Engineer: The starting design is a 65-residue minibinder against flavodoxin from a Bacillota bacterium.

Target: MKTIIVYASKHGCVEKCAQLLTAKIAGAVQLCNLTGEKNVQIADFDTVIIGGSIHAGRIQKEIAVFCERNKQQLLAKKLGLFLCCANLKQYEKHLKEAFPEELIQHAATVKHLGYAFYFDKMNFIERTVIRKLTGTDKTTEVIEQENIQQFVDALFA

Starting binder: NNMSVAEEIKELLRKRPELAPEAYEVTKNLLAVYGEKNPRIRELAEEMLRAFEEVKREMEEKGGQ

The two are predicted to dock like this:
């Protein structure tokens, strides 16, 4: 059984989640970062995982284009979808804007797997809140470990 | 005698109230992500949210709005 994880990431969270998923999946796993790899072929994979992050309320264009171009193939495969986003109140909205509804309905699992706070892009009160709550003054990535395990369990059950 | 996290946050918000909306959203996001698994973060984040609301109310009274 062959799995591909297709993701887009310029900063850590989505890639870190993809790496953690790889560690929990038995068998061959290929990682493909769409920020660098443009010509992704999924025909030879039994399972596809697609992941992205939300910036300014939108998933990366590369993920959106990939999903539309490959929709029919994806509907014939075992599918998992994930997001990393910092605004959990808008998670459901972001999910529906990120992925075609048919893929959401088809997927064996859809999860929020992590988020990041990009400290250098925040005002000083935001940074103070983060320091007081988490003890750090650096860009922070939080991985939802339980959700990662649940994602793998649902995908390969 | 240490100042509470609520008092520290209110002091910052009174100095720069225009920065409150983004800071409020970060606080709510941290509560949503951490709060169920970390009672200390839950309590602190809820305390901060109350401080945000208190300063918002104070600013509305002073501004006549």
């Amino acid at each position: 059984m062959k799995t591909i994880i297709v993701y887009a990431s310029k900063h850590g969270c989505v890639e870190k989640c993809a790496q953690l998923l790889t560690a929990k999946i038995a068998g061959a796993v290929q990682l493909c970062n769409l920020t660098g790899e443009k010509n992704v072929q999924i025909a030879d994979f039994d399972t596809v995982i697609i992941g992205g992050s939300i910036h300014a309320g939108r998933i990366q264009k590369e993920i959106a284009v990939f999903c539309e171009r490959n929709k029919q193939q994806l509907l014939a495969k075992k599918l998992g979808l994930f997001l990393c986003c910092a605004n959990l109140k808008q998670y459901e909205k972001h999910l529906k804007e990120a992925f075609p509804e048919e893929l959401i309905q088809h997927a064996a699992t859809v999860k929020h797997l992590g988020y990041a706070f990009y400290f250098d892009k925040m005002n000083f009160i935001e940074r103070t809140v983060i320091r007081k709550l988490t003890g750090t003054d650096k860009t922070t990535e939080v991985i939802e470990q339980e959700n990662i395990q649940q994602f793998v369990d649902a995908l390969f059950a | 005698n240490n100042m509470s996290v609520a008092e520290e946050i209110k002091e910052l918000l009174r100095k720069r109230p225009e920065l409150a909306p983004e800071a409020y959203e970060v606080t709510k996001n941290l509560l949503a992500v951490y709060g169920e698994k970390n009672p200390r973060i839950r309590e602190l984040a809820e305390e901060m949210l109350r401080a945000f609301e208190e300063v918002k109310r104070e600013m509305e009274e002073k501004g006549g709005q």

How does it sit?

Analyst: All structures and binding effects here are computed predictions, not laboratory measurements. Three binder helices gather around the target helix spanning F124 to T134. The binder's first helix covers target F124 and I125, its second reaches from there to target F117 and Y115, and its third surrounds target L133.

Engineer: Round one edits the binder with E25T, V26Y and V33Y. E25 grazes target N87, V26 meets target E126 and I130, and V33 meets target Y115. Would binding suffer?

Analyst: Yes, badly, the prediction says, and no reliable pose emerges. Two rings replacing valines may crowd the interface, but the edits can't be separated.

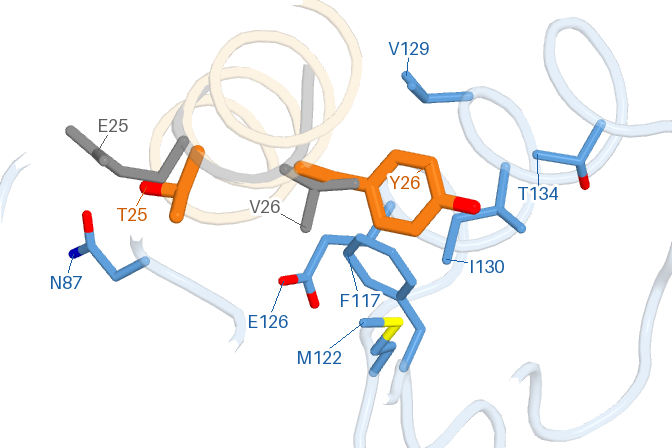
V26Y and E25T overlaid on the earlier pose near target N87, E126 and I130, with old side chains gray, new ones orange and target residues blue. Each close-up shows one of several predicted models, with close polar atoms joined by dashes; some don't hold up in repeat predictions, and the text doesn't count them.

Engineer: Do L19W, A23Q and V33L improve or spoil binding? L19 lies against target N123 to I125, A23 against target I125 and E126, and V33 against target Y115.

Analyst: They tend to spoil predicted binding, leaving the placement uncertain. All three add bulk, possibly too much.

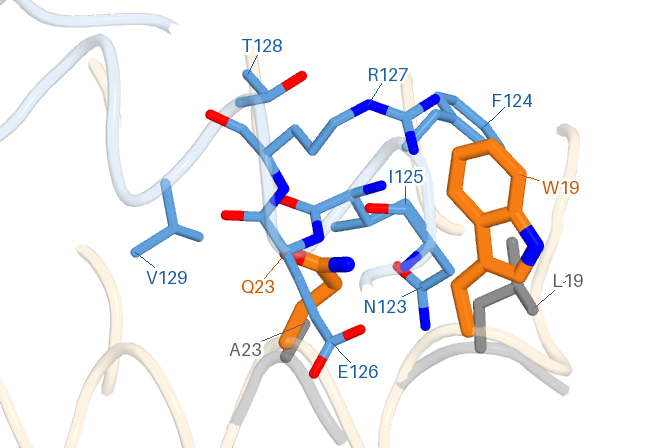
A23Q and L19W overlaid on the earlier pose near target N123 to E126.

Engineer: How do I9V, Y34D and M48G affect recognition? I9 brushes target T128 and V129, Y34 brushes target Y115, T134 and V142, and M48 contacts target V129, K132 and L133.

Analyst: Predicted recognition suffers greatly, with no dependable pose. Each removes nonpolar surface, and glycine may also loosen the third helix.

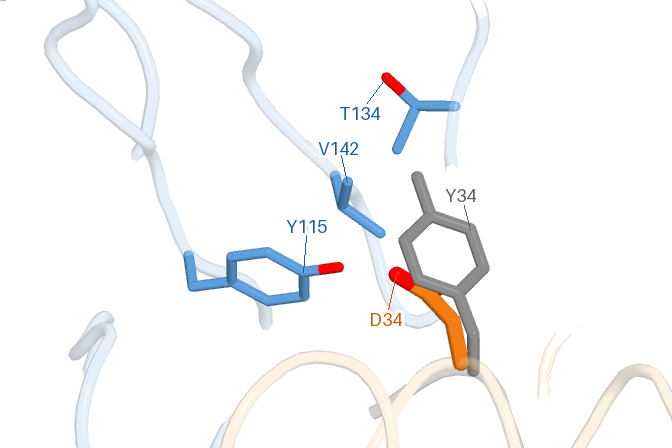
Y34D overlaid on the earlier pose near target Y115, T134 and V142.

Engineer: A45 rests on target L133. Is binding gained or reduced with A45S?

Analyst: Sharply reduced, as modelled, with no clear docking. A hydroxyl probably suits this greasy spot poorly, and serine favors helices less than alanine does.

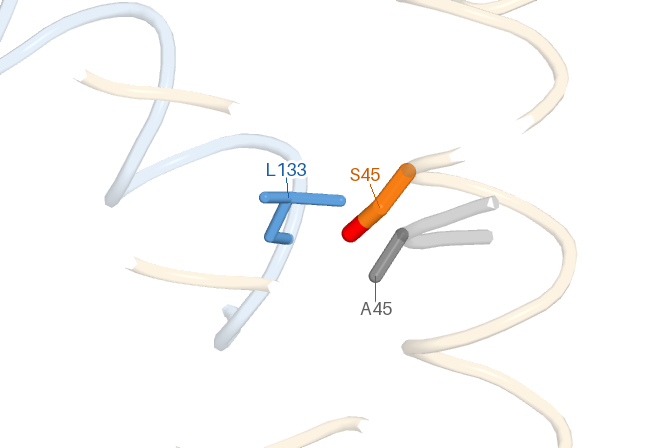
A45S beside target L133.

Engineer: L30 touches target F117, I130 and L133. If the design acquires L30Y, which way does binding move?

Analyst: Downward, in the prediction. With no trustworthy pose, contacts can't explain why.

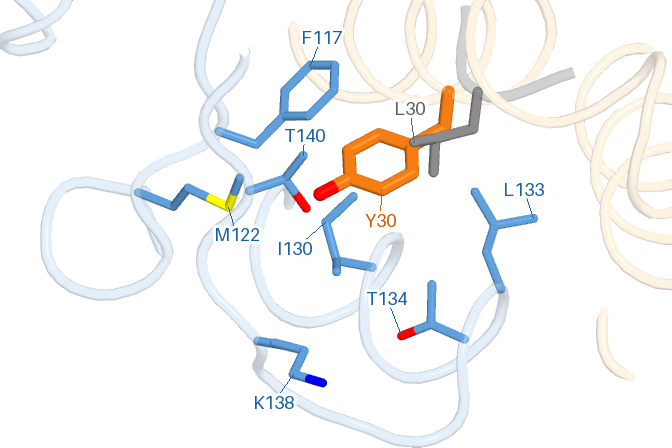
L30Y near target F117, I130, L133 and T134.

Engineer: Would binding suffer with L12V, L30H and M48T? L12 covers target F124, I125 and T128, while L30 and M48 both reach target L133.

Analyst: Yes, a large loss is predicted, and the binder finds no convincing position. Three nonpolar contacts become shorter or more polar, so the cause may be shared.

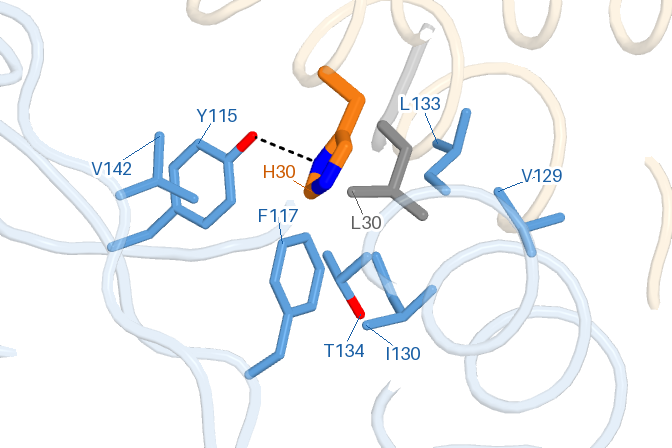
L30H near target F117, I130 and L133.

Engineer: L19 sits at target N123, F124 and I125. Does L19E improve or spoil binding?

Analyst: It improves predicted binding and becomes the reference, the design later edits build on. E19 keeps those contacts and adds hydrogen bonds, including to the backbone of target F124 and I125. Backbone NH groups lie exposed at the start of a helix, so the carboxylate probably caps them.

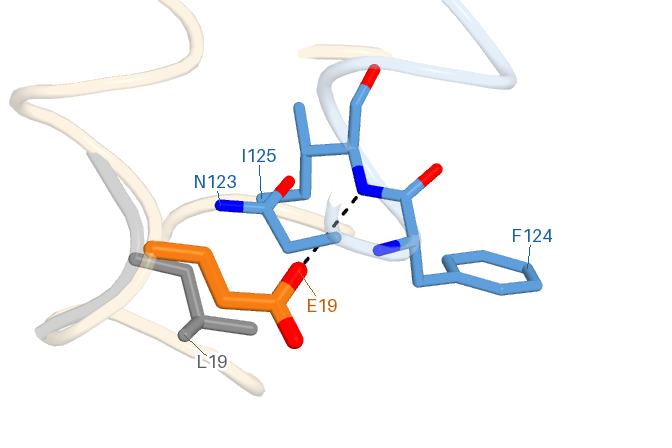
L19E, with the two binders superimposed, at target N123, F124 and I125.

Engineer: What do L12I, E25K and V33F do to recognition? L12 still covers target F124, I125 and T128, E25 skims target A56, and V33 contacts target A86, Y115 and F117.

Analyst: Computed recognition falls steeply, and the pose becomes unreliable. Altered branching, reversed charge and added bulk are all candidates.

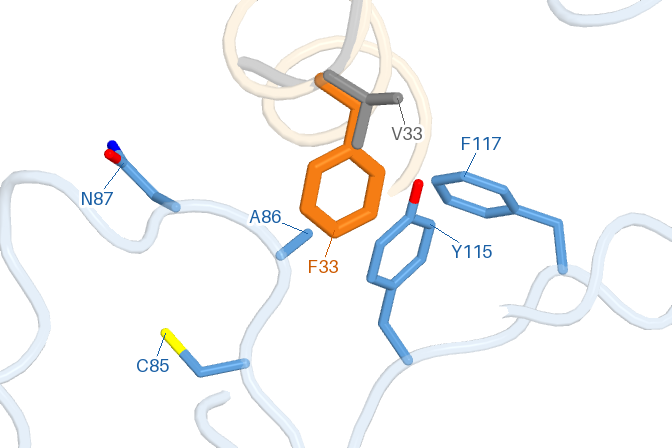
V33F overlaid on the earlier pose near target A86, Y115 and F117.

Engineer: Is binding gained or reduced with E19M, V33W and L44E? E19 bonds to the target's backbone, V33 meets target A86, Y115 and F117, and L44 leans on target L133.

Analyst: Reduced, according to the prediction. M19 loses the bonds to the target F124 and I125 backbone, W33 reaches no new partners, and E44 only grazes target K132 and L133. Losing the cap plausibly contributes, though it isn't isolated.

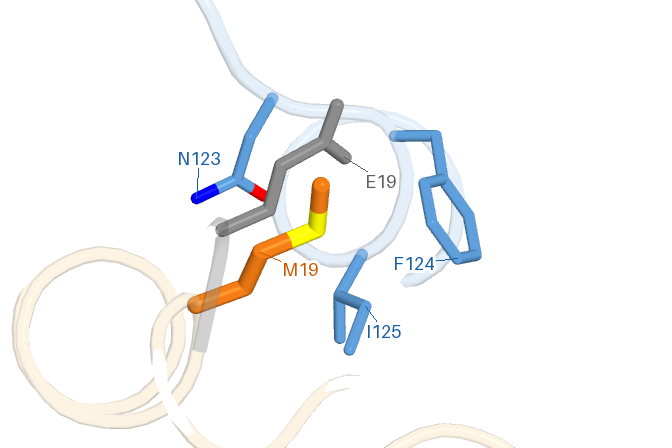
E19M at target N123, F124 and I125.

Engineer: L30 still touches target F117, I130 and L133. Which way does binding move if the reference, with E19, acquires L30Y?

Analyst: Upward, as predicted, making this the new reference. Y30 keeps those partners and adds target T134, while binder R40 gains a hydrogen bond to the target L133 backbone. Only L19E distinguishes this from round five, so the cap may steady a pose in which the ring fits.

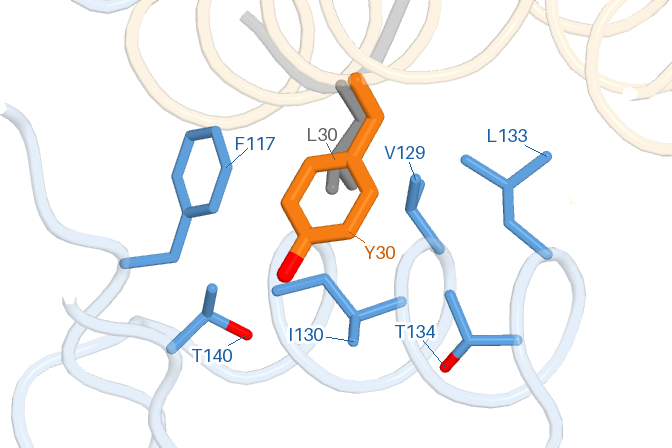
L30Y among target F117, I130, L133 and T134.

Engineer: Would L12D, E36Y and L44Y hurt binding? L12 covers target F124, I125 and T128, E36 forms a salt bridge with target K89, and L44 brushes target K132 and L133.

Analyst: Yes, predicted binding drops. D12 retains only target I125, Y36 makes no lasting contact, and Y44 adds none. The loss of nonpolar cover, the salt bridge or R40's backbone bond could each matter.

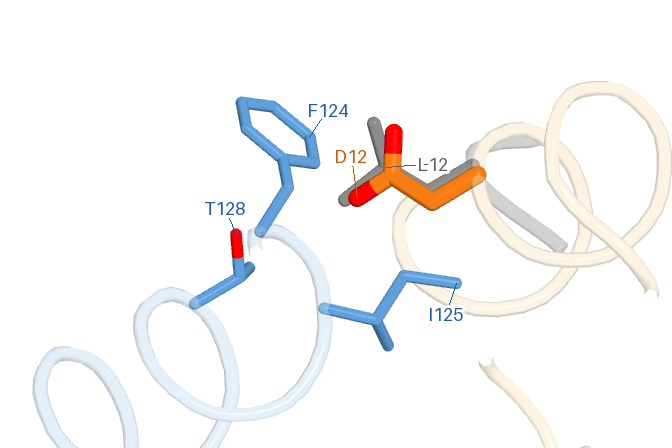
L12D beside target F124, I125 and T128.

Engineer: Do E22Y, E25Y and N29D improve or spoil binding? E22 hydrogen-bonds to target N123 but lies near the like-charged target E126. E25 has no steady partner, and N29 meets target A86 and F117.

Analyst: They improve modelled binding, and all three join the reference. Y22 contacts target H55, A56 and E126, Y25 contacts target A56 and G57, and D29 keeps the asparagine's partners. Covering another loop and easing repulsion probably help, but no single edit can take the credit.

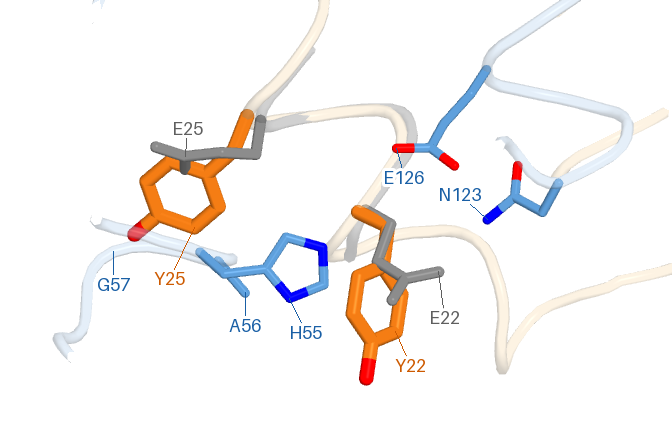
E22Y and E25Y near target H55, A56, G57 and E126.

Engineer: How do E8K, D29E and A45V affect recognition? E8 forms a salt bridge with target K132, D29 meets target A86 and F117, and A45 now only grazes target L133.

Analyst: Recognition is expected to suffer. K8 loses contact with the target, E29 keeps the same partners, and V45 presses on target L133 while binder I41 leaves it. The broken salt bridge is one suspect, and crowding by valine another.

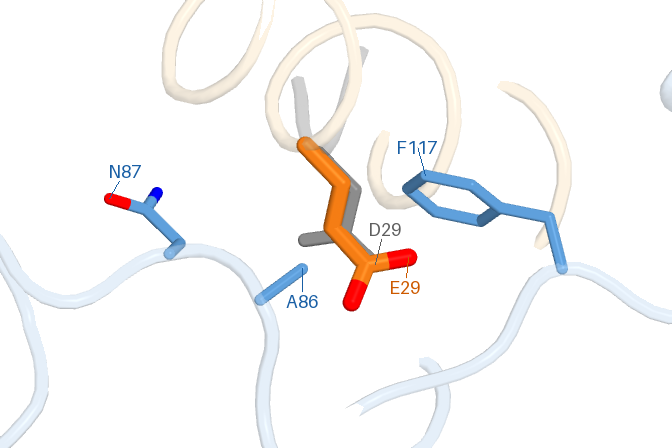
D29E near target A86, N87 and F117.

Engineer: With A45 just brushing target L133, is binding gained or reduced by A45P?

Analyst: Greatly reduced, in the prediction. P45 contacts target L133, but binder Y30 loses target F117 and I130, and binder T27 loses target V129. Proline probably distorts the third helix and shifts its neighbor.

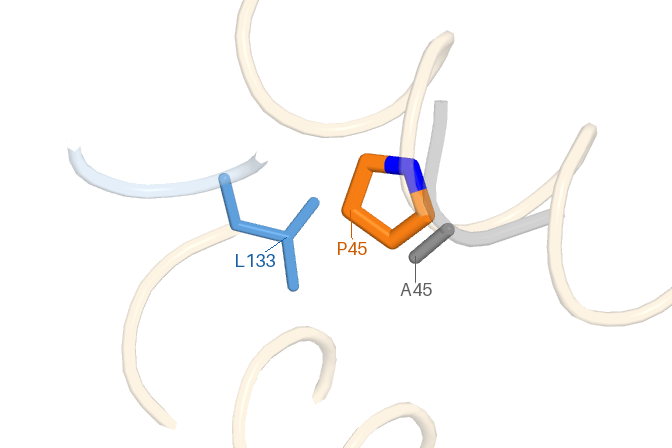
A45P beside target L133.

Engineer: Y30 sits among target F117, I130, L133 and T134. Where does binding go with Y30R?

Analyst: Far downward, by the prediction, with no credible pose. This largely nonpolar pocket probably can't accommodate a charge.

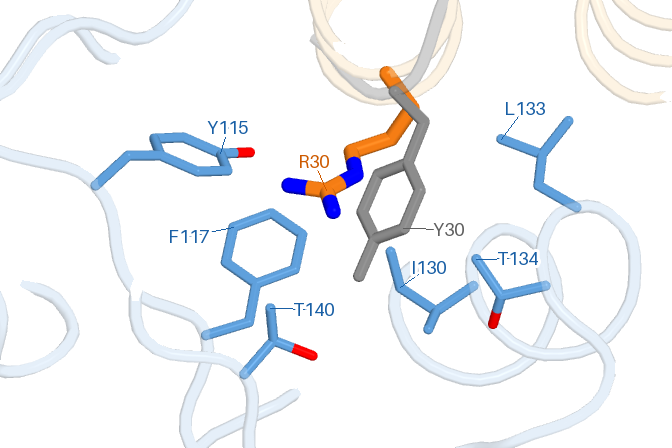
Y30R near target F117, I130, L133 and T134.

Engineer: R16, in a binder loop, lies against target F124 and I125. Would binding suffer with R16H?

Analyst: Yes, heavily, as computed. H16 keeps only target I125. Binder L12 loses its contact with target F124, L13 loses target I125, and E19 loses its bond to the target F124 backbone. Arginine's long chain seems to hold this corner together.

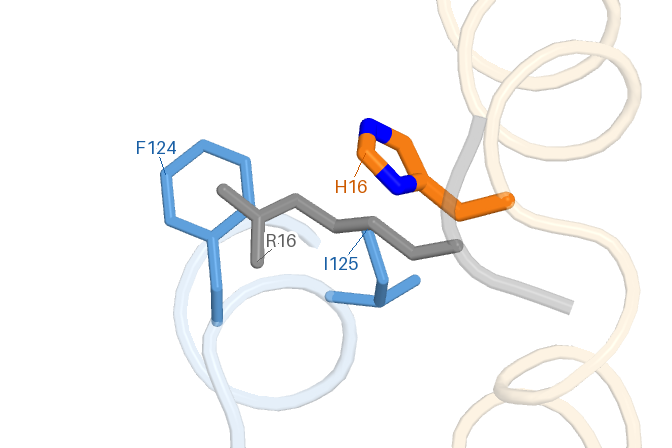
R16H beside target F124 and I125.

Engineer: A23 nestles against target I125 and E126. Does A23V improve or spoil binding?

Analyst: It spoils predicted binding severely. V23 meets target V129 instead, while binder L12 loses target F124 and T128, and L13 loses target I125. The branched side chain probably wedges the helices apart.

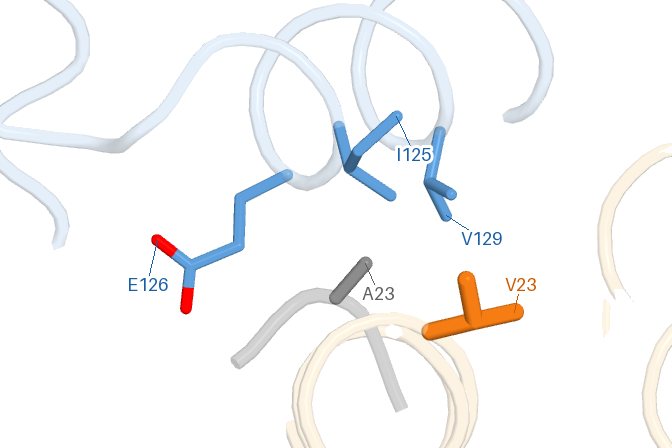
A23V near target I125, E126 and V129.

Engineer: Which design comes out best?

Analyst: The round twelve reference, carrying L19E, E22Y, E25Y, N29D and L30Y. Its interface is confidently modelled, and its predicted binding is far better than the start's.

Final binder: NNMSVAEEIKELLRKRPEEAPYAYYVTKDYLAVYGEKNPRIRELAEEMLRAFEEVKREMEEKGGQ

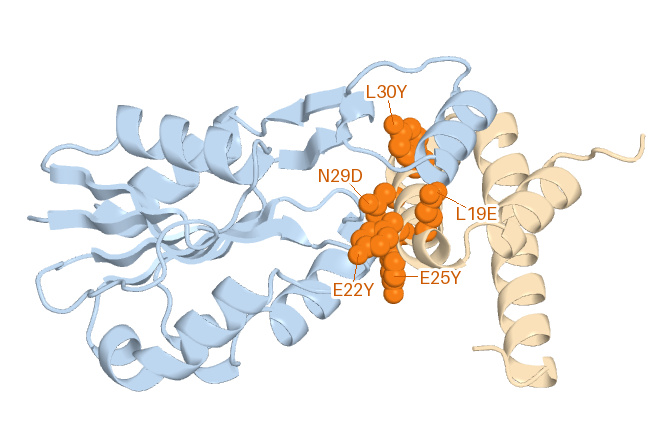
The whole final complex, target pale blue and binder pale orange, with side chains that differ from the start as orange spheres.

Engineer: What does this target want from a binder?

Analyst: The predictions favor close cover of its F124 to T134 helix. On the binder, that means glutamate at 19 to cap the helix, arginine at 16 over target F124 and I125, and, with the cap present, tyrosine at 30 between target F117 and L133. Alanine is favored at both 23 and 45.

Evidence from grouped edits is less certain. It supports nonpolar L12 and M48, an acid at 8 facing target K132, and tyrosines at 22 and 25 over the target's H55 to G57 loop, accompanied by D29.

The predictions argue against positive charge at 30, histidine at 16, extra bulk at 23, and serine or proline at 45. Every variant enlarging V33 also fares worse, though always alongside other edits.